Researcher: The target is a YozE family protein from Streptomyces: MSEWLAAFAGESSAIGDLARDAAADPGWPQGPHELGVFREHVEDQGAVEAALEGLEQAWEQYEVWS

The starting binder is a nanobody, numbered sequentially rather than by an antibody scheme: QVQLVESGGGLVQAGGSLRLSCAASERISDLIAMGWFRQAPGKEREFVAAIWRIGGSTDYADSVKGRFTISRDNNKNTISLQMNSLKPEDTAVYYCAALVFEYVGGRRELRNHWGQGTQVTVSS

Predicted complex (target, then binder):
Amino acid sequence: MSEWLAAFAGESSAIGDLARDAAADPGWPQGPHELGVFREHVEDQGAVEAALEGLEQAWEQYEVWS
Amino acid sequence: QVQLVESGGGLVQAGGSLRLSCAASERISDLIAMGWFRQAPGKEREFVAAIWRIGGSTDYADSVKGRFTISRDNNKNTISLQMNSLKPEDTAVYYCAALVFEYVGGRRELRNHWGQGTQVTVSS
């Protein structure tokens, strides 16, 4: 699961920032494997709109490419 | 603009092998992944295989796992798909795809780029 965000950790972008934050987040959800679980977590941390859009973009591509 | 060009498609008997290649028209900066999708007549396009730039991991659809192998040439923006033990149900147009970051309206966004496709026909 976190592997799908890890692909972006090198990017200078909102998705890249999110990937790096997730890697450093001891509270990052370990399941269930659903977009809503991760979106809710990110929203609860006070994420801005750009970060939420990035999460949704990354998830969409992960589903297409798997 | 990146253009993807597939080659290697054709007609082969069941049990045979084919090797597809895909070359990018230029070096792709900000590449996230390259891979293969396919579309059979009357069906939706489906994922076949991917290779991810960071980490180099590969993923396969269950229907091709163990029979198809994706590889990337690190000195070129070229990927290949080795297709062994081909079956009639593998008949489809095969598309090369690339997942990249691009600037769109001043923002970096994820974009898919698609090749034109190459026909693979497996006869029984």
């Amino acid at each position: 699961m976190s592997e799908w965000l890890a692909a972006f950790a090198g990017e200078s972008s909102a998705i890249g920032d999110l990937a790096r934050d997730a890697a450093a987040d001891p509270g990052w959800p370990q399941g269930p494997h659903e977009l809503g679980v991760f979106r809710e977590h990110v929203e609860d941390q006070g994420a801005v709109e750009a970060a939420l859009e990035g999460l949704e973009q990354a998830w969409e591509q992960y589903e297409v490419w798997s | 603009q990146v253009q993807l060009v597939e080659s290697g498609g054709g007609l082969v008997q069941a049990g045979g092998s084919l090797r597809l290649s895909c070359a990018a028209s230029e070096r792709i900066s900000d590449l996230i992944a390259m891979g293969w999708f396919r579309q059979a007549p009357g069906k939706e396009r489906e994922f076949v295989a991917a290779i991810w730039r960071i980490g180099g991991s590969t993923d396969y659809a269950d229907s091709v796992k163990g029979r198809f192998t994706i590889s990337r040439d690190n000195n070129k923006n070229t990927i290949s798909l080795q297709m062994n033990s081909l079956k009639p149900e593998d008949t489809a147009v095969y598309y090369c795809a690339a997942l990249v970051f691009e600037y769109v309206g001043g923002r970096r966004e994820l974009r898919n780029h698609w090749g034109q496709g190459t026909q693979v026909t497996v006869s029984s």

Where does it sit?

Modeller: These structures and binding effects are model predictions, so experiments might show something different. The nanobody covers target helix residues including F8, I15, Q57, Q61 and W65, plus a loop carrying E11. Binder F37, F47, A50, A97 and L99 gather around target W65, while binder R53 and R108 form salt bridges with target E11.

Researcher: What does the first trial, R53Y/D59L in CDR2, do?

Modeller: Computed binding holds level, so the parent sequence, meaning the best design so far, stays. Y53 gives up the salt bridge to target E11. D59 has no steady contact, and leucine there only grazes target E3, W4 and W65.

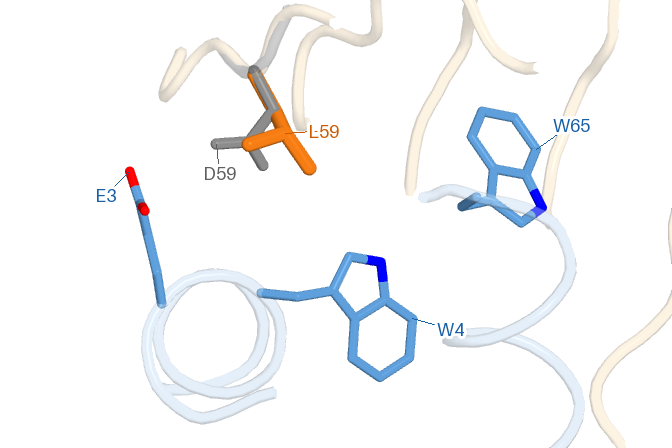
D59L near target E3, W4 and W65, with the old binder laid onto the new pose, the old side chain gray, the new orange and the target's residues blue. The close-ups each come from a single predicted structure, whose polar contacts are dashed; a bond that most other predictions lack is treated as absent in the text.

Researcher: And G35F/I54M, in CDR1 and CDR2?

Modeller: Computed binding goes down, and no reliable pose emerges. In the parent sequence, G35 lightly touches target W65, and I54 target A7. A phenyl ring may not fit where glycine sits, but neither replacement is tested alone.

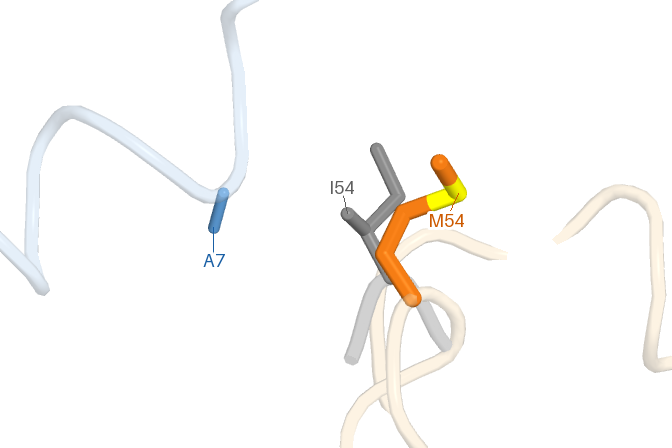
I54M near target A7, overlaid on the parent's pose.

Researcher: What about R108Q/E109R in CDR3?

Modeller: That is a predicted gain, and both replacements enter the parent sequence. Position 108 trades its salt bridge to target E11 for slight contact with target S13 and Q57, while 109 still just brushes Q57. Binder I54 now rests on target G10, F101 shifts from target F8 to S13, and binder D30 no longer sits near the like charge of E11. Reduced repulsion may help, though neither replacement can take sole credit.

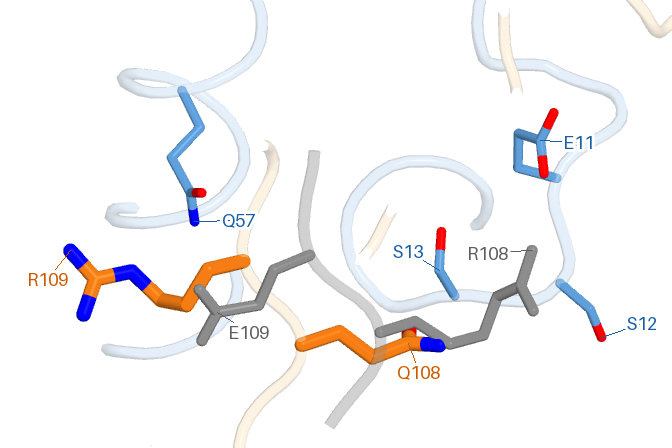
R108Q/E109R with target E11, S13 and Q57.

Researcher: How does W52R/F101Y, in CDR2 and CDR3, fare?

Modeller: Computed binding goes up, and both are carried forward. W52 lies against target A7 and W65, whereas arginine lies against A7 and F8. Tyrosine at 101 keeps the ring on target S13 and I15, exchanges E11 for A14, and hydrogen-bonds to the I15 backbone. Its added hydroxyl plausibly suits that backbone site, although the gain belongs to the pair.

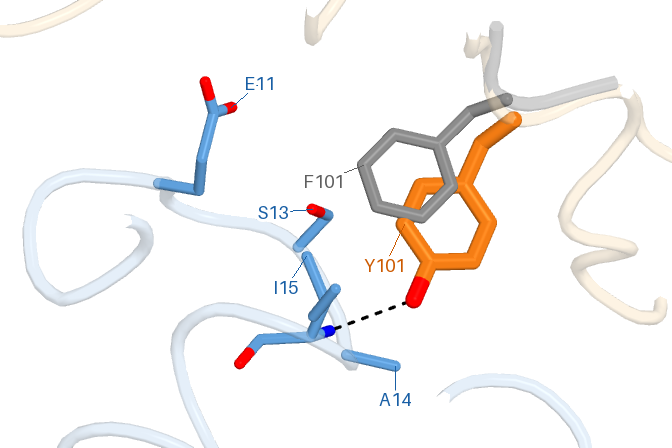
F101Y with target E11, S13, A14 and I15.

Researcher: What happens with L99K/L110R in CDR3?

Modeller: A large predicted loss, without a dependable pose. Binder L99 had covered target F8, Q61 and W65, and L110 had packed against target Q57 and Q61. Burying charges in place of these leucines is probably costly.

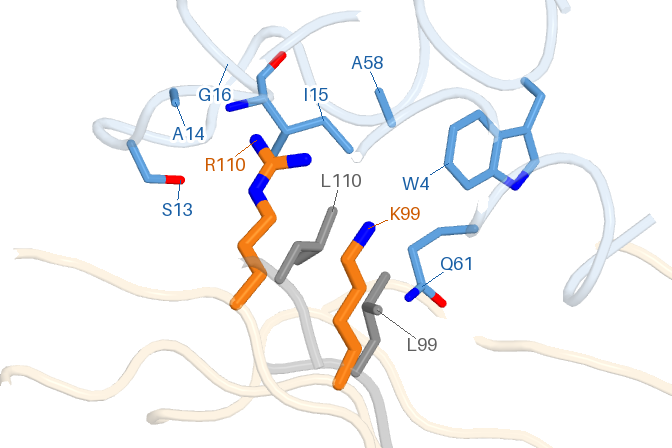
L99K/L110R overlaid on the parent's pose, near target W4, I15, A58 and Q61.

Researcher: And R109Q, in the same loop?

Modeller: Computed binding is about the same, so R109 stays. Either side chain merely skims target Q57, suggesting that the positive charge here contributes little.

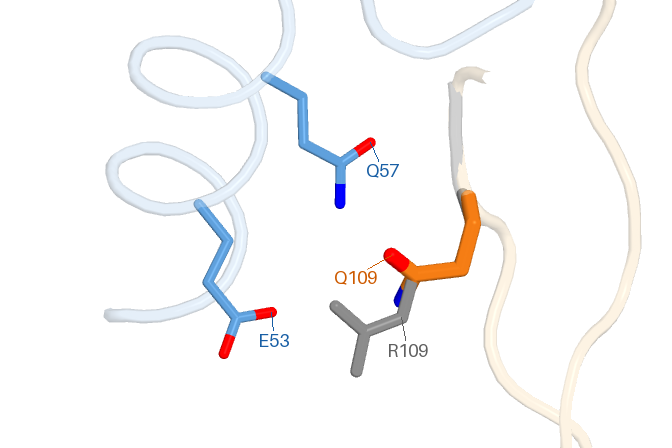
R109Q with target E53 and Q57.

Researcher: What does I32V do in CDR1?

Modeller: Computed binding goes down sharply, and the binder cannot be placed with confidence. I32 nestles against target F8 and E11. Valine is just one carbon smaller, so the extra reach of isoleucine seems to matter.

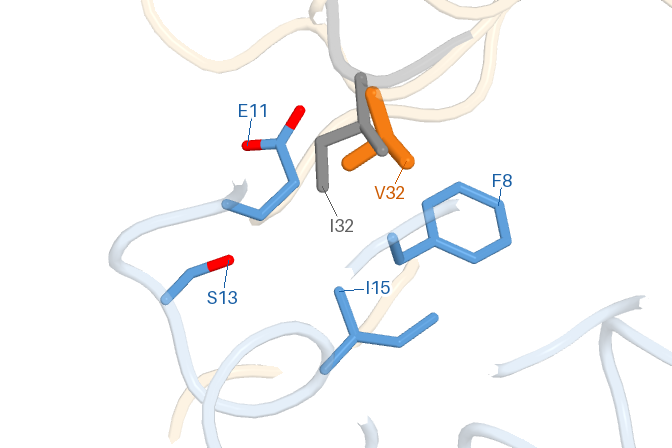
I32V overlaid on the parent's pose, near target F8, E11, S13 and I15.

Researcher: How about R107V in CDR3?

Modeller: There is no appreciable predicted change, and it is not kept. Valine loses a salt bridge to target E53 and makes no lasting contact instead. That bridge appears dispensable, as those exposed to water often are.

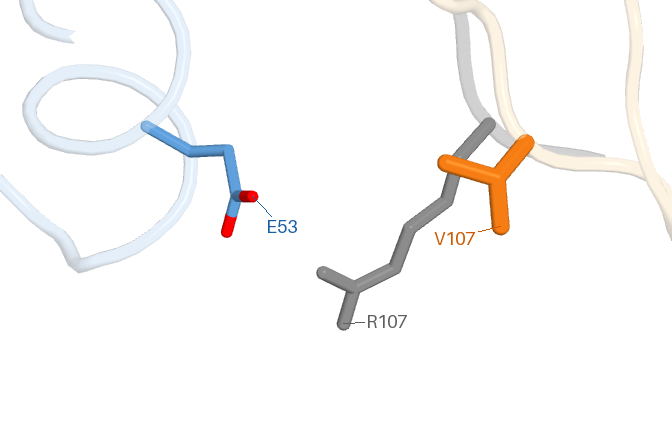
R107V with target E53.

Researcher: What comes of I32L/L110E, in CDR1 and CDR3?

Modeller: The predicted loss is large. Leucine at 32 only grazes target F8, E11 and S13, suggesting that branching matters as well as size. E110 hydrogen-bonds to the backbone of target A14 and I15, but L110's backbone bonds to target Q57 and Q61 disappear, as does binder Y101's hold on I15. Glutamate may be competing with tyrosine for that site, though either replacement could be responsible.

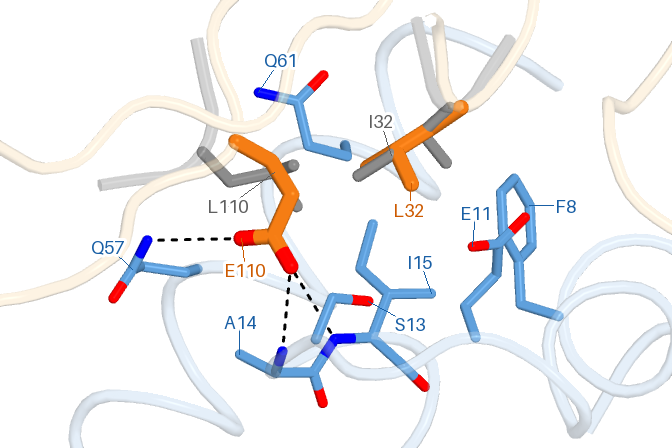
I32L/L110E with target F8, E11, A14, I15, Q57 and Q61.

Researcher: And L110K alone?

Modeller: Computed binding goes far down, with no trustworthy pose. This trial isolates position 110, where a positive charge seems poorly suited to the space beside target Q57 and Q61.

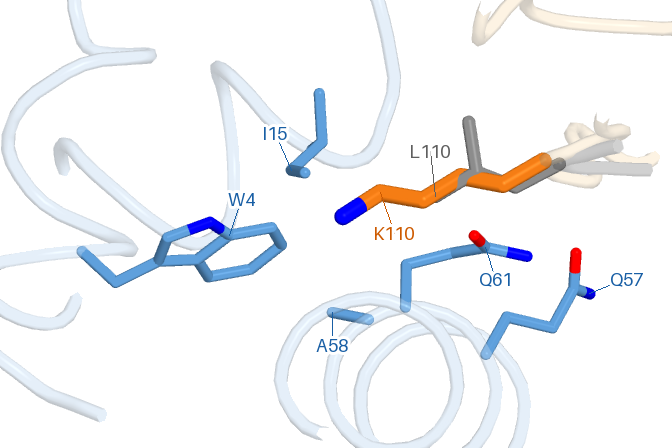
L110K overlaid on the parent's pose, near target I15, Q57 and Q61.

Researcher: What about R52M/Q108R, in CDR2 and CDR3?

Modeller: It brings a large predicted loss. M52 keeps contact with target A7 but loses F8, while R108 gains a backbone hydrogen bond to target Q57. Binder Y101 loses its bond to target I15, and I54 its packing on target E11. Those losses may contribute, but with other contacts gained, they don't readily explain the size of the drop.

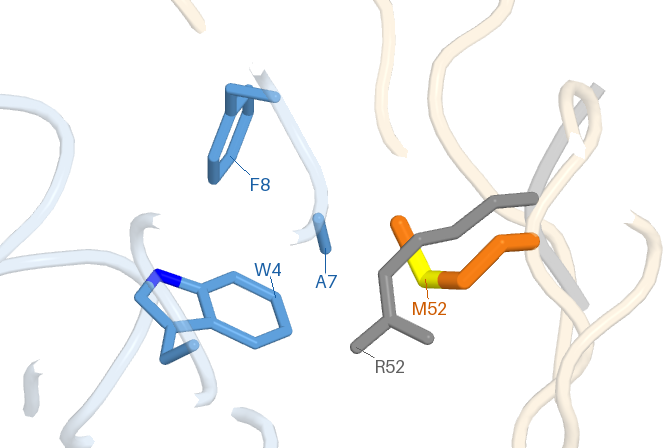
R52M with target W4, A7 and F8.

Researcher: How does Q108S compare?

Modeller: Computed binding is essentially unchanged, so glutamine remains. It only brushes target S13, A14 and Q57, and serine brushes Q57, so there is apparently little to lose.

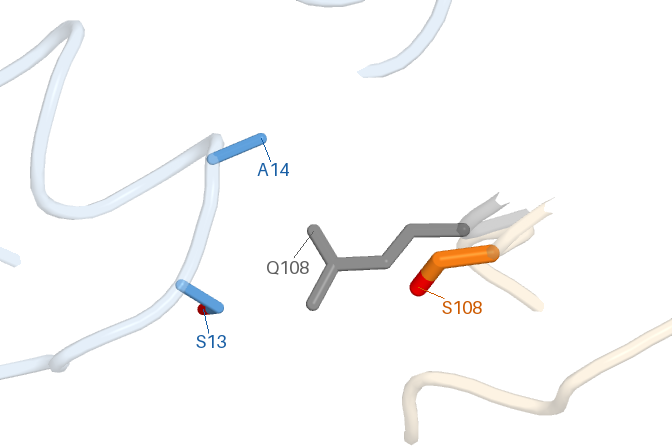
Q108S with target S13 and A14.

Researcher: What does I54R do in CDR2?

Modeller: Computed binding goes down steeply, and the pose is uncertain. I54 rests on target G10 and E11. Although arginine could in principle pair with that glutamate, its long, charged side chain may not fit against the loop.

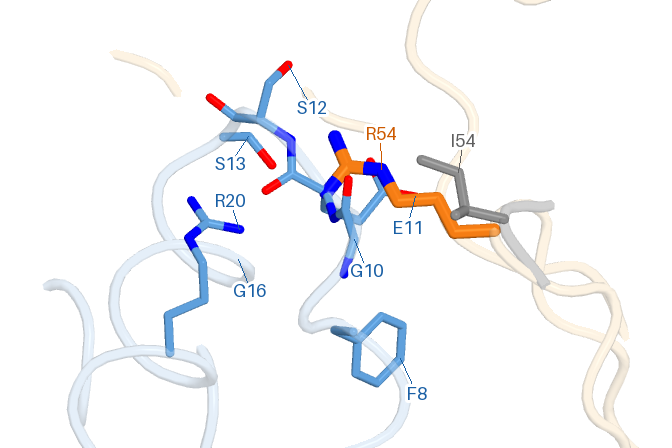
I54R overlaid on the parent's pose, near target G10, E11 and R20.

Researcher: And A33S/R111L, in CDR1 and CDR3?

Modeller: A large predicted loss follows, with no convincing pose. Binder A33 scarcely reaches target W65, and R111 only skims target Q61. Such faint contacts don't explain the result.

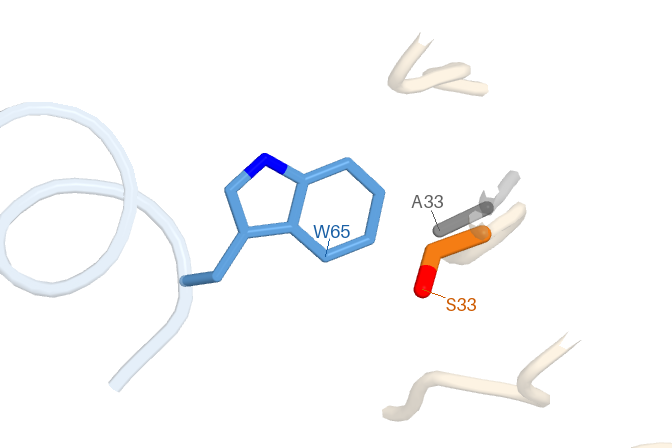
A33S with target W65.

Researcher: What about A33M?

Modeller: Computed binding goes up, and M33 joins the parent sequence. Where alanine hardly meets target W65, methionine packs against both F8 and W65. Its flexible, nonpolar side chain probably fills space between those aromatic rings. Binder R52 also gains a hydrogen bond to the backbone of target W4.

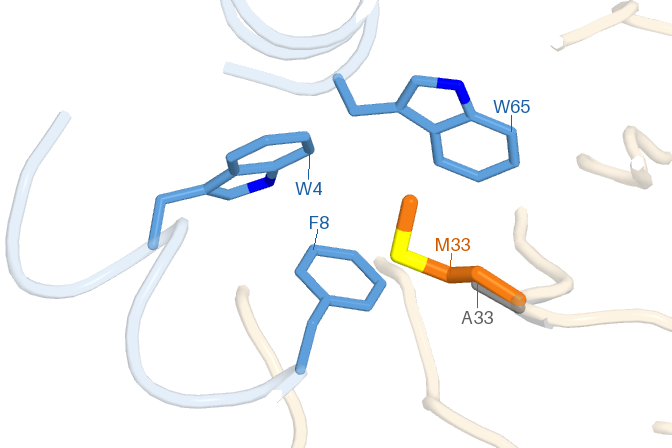
A33M with target W4, F8 and W65.

Researcher: How does I54S fare in CDR2?

Modeller: Predicted binding stays level, so I54 is retained. Serine preserves the contacts with target G10 and E11 and adds a hydrogen bond to the G10 backbone. This position seems to accept a small polar group far more readily than arginine.

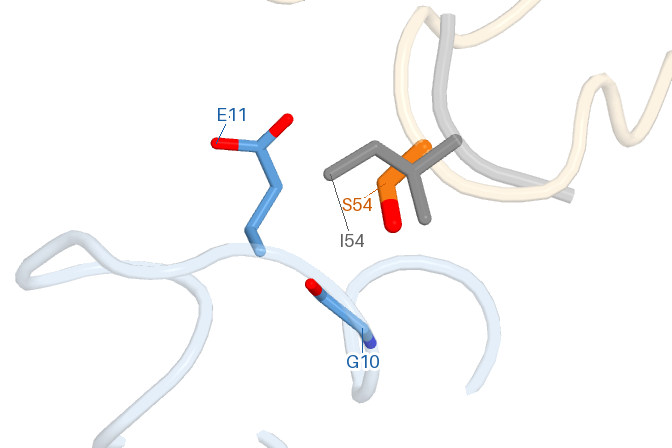
I54S with target G10 and E11.

Researcher: What happens with G35H/Y101G, in CDR1 and CDR3?

Modeller: The predicted loss is large, and no pose is reliable. Glycine removes the ring and hydroxyl that meet target S13 and I15, while histidine adds bulk near target W65. Either could hurt. Both trials that enlarge G35 lose computed binding, but each includes another replacement.

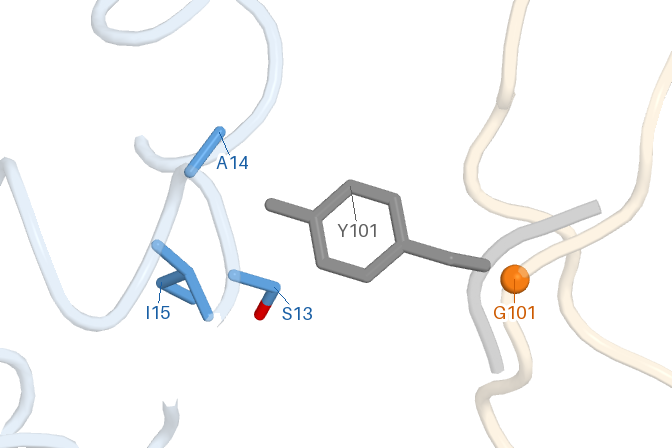
Y101G overlaid on the parent's pose, near target S13, A14 and I15.

Researcher: And A97S/L110S in CDR3?

Modeller: Computed binding barely moves, and the pair is not adopted. S97 sits against target W65 as alanine does. S110 keeps the backbone bond to target Q57 and adds hydrogen bonds to Q57 and Q61, while binder Y101 and N112 lose theirs to target I15 and W65 respectively. These changes may cancel. Position 110 evidently tolerates a small, neutral polar residue, at least in this pairing.

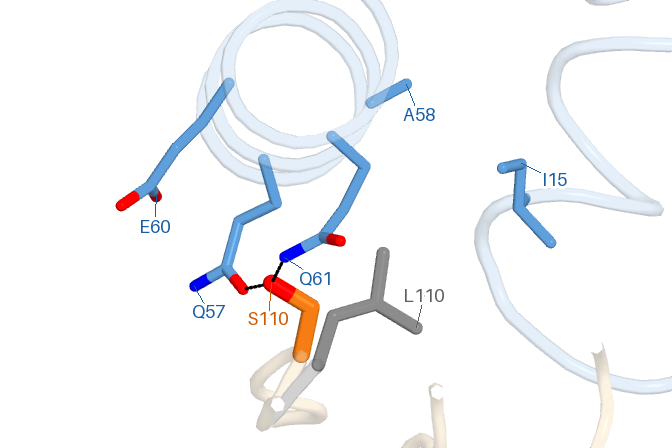
L110S with target I15, Q57, A58 and Q61.

Researcher: Which design is best overall?

Modeller: The one carrying A33M/W52R/F101Y/R108Q/E109R, with a large predicted gain over the start and a moderately confident interface. Its sequence is: QVQLVESGGGLVQAGGSLRLSCAASERISDLIMMGWFRQAPGKEREFVAAIRRIGGSTDYADSVKGRFTISRDNNKNTISLQMNSLKPEDTAVYYCAALVYEYVGGRQRLRNHWGQGTQVTVSS

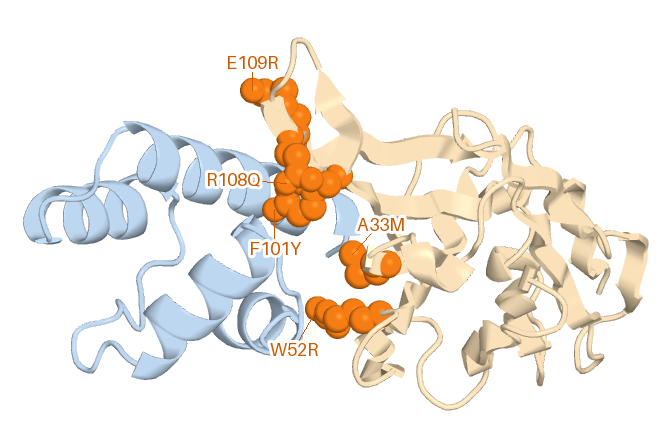
The whole final complex, with the target pale blue, the binder pale orange and side chains that differ from the start as orange spheres.

Researcher: So what does this target want from a binder?

Modeller: The predictions favor nonpolar cover over target F8 and W65, supplied by binder I32, M33, F37, F47 and L99. Position 32 prefers isoleucine even to valine, and 33 benefits from methionine's reach. Around that patch they favor R52 and Y101, introduced together, which combine packing with hydrogen bonds to the target backbone. Positions 54 and 110 suit uncharged side chains: isoleucine and leucine respectively, or a hydrogen-bonding serine. The single replacements at 107 to 109 matter little.

The predictions argue against arginine at 54 and lysine at 110. Less certainly, because the evidence comes from pairs, they also disfavor other charges at 110, lysine at 99, bulk at 35 and removing the ring at 101. Although the target is acidic, a close fit appears to count for more than added positive charge.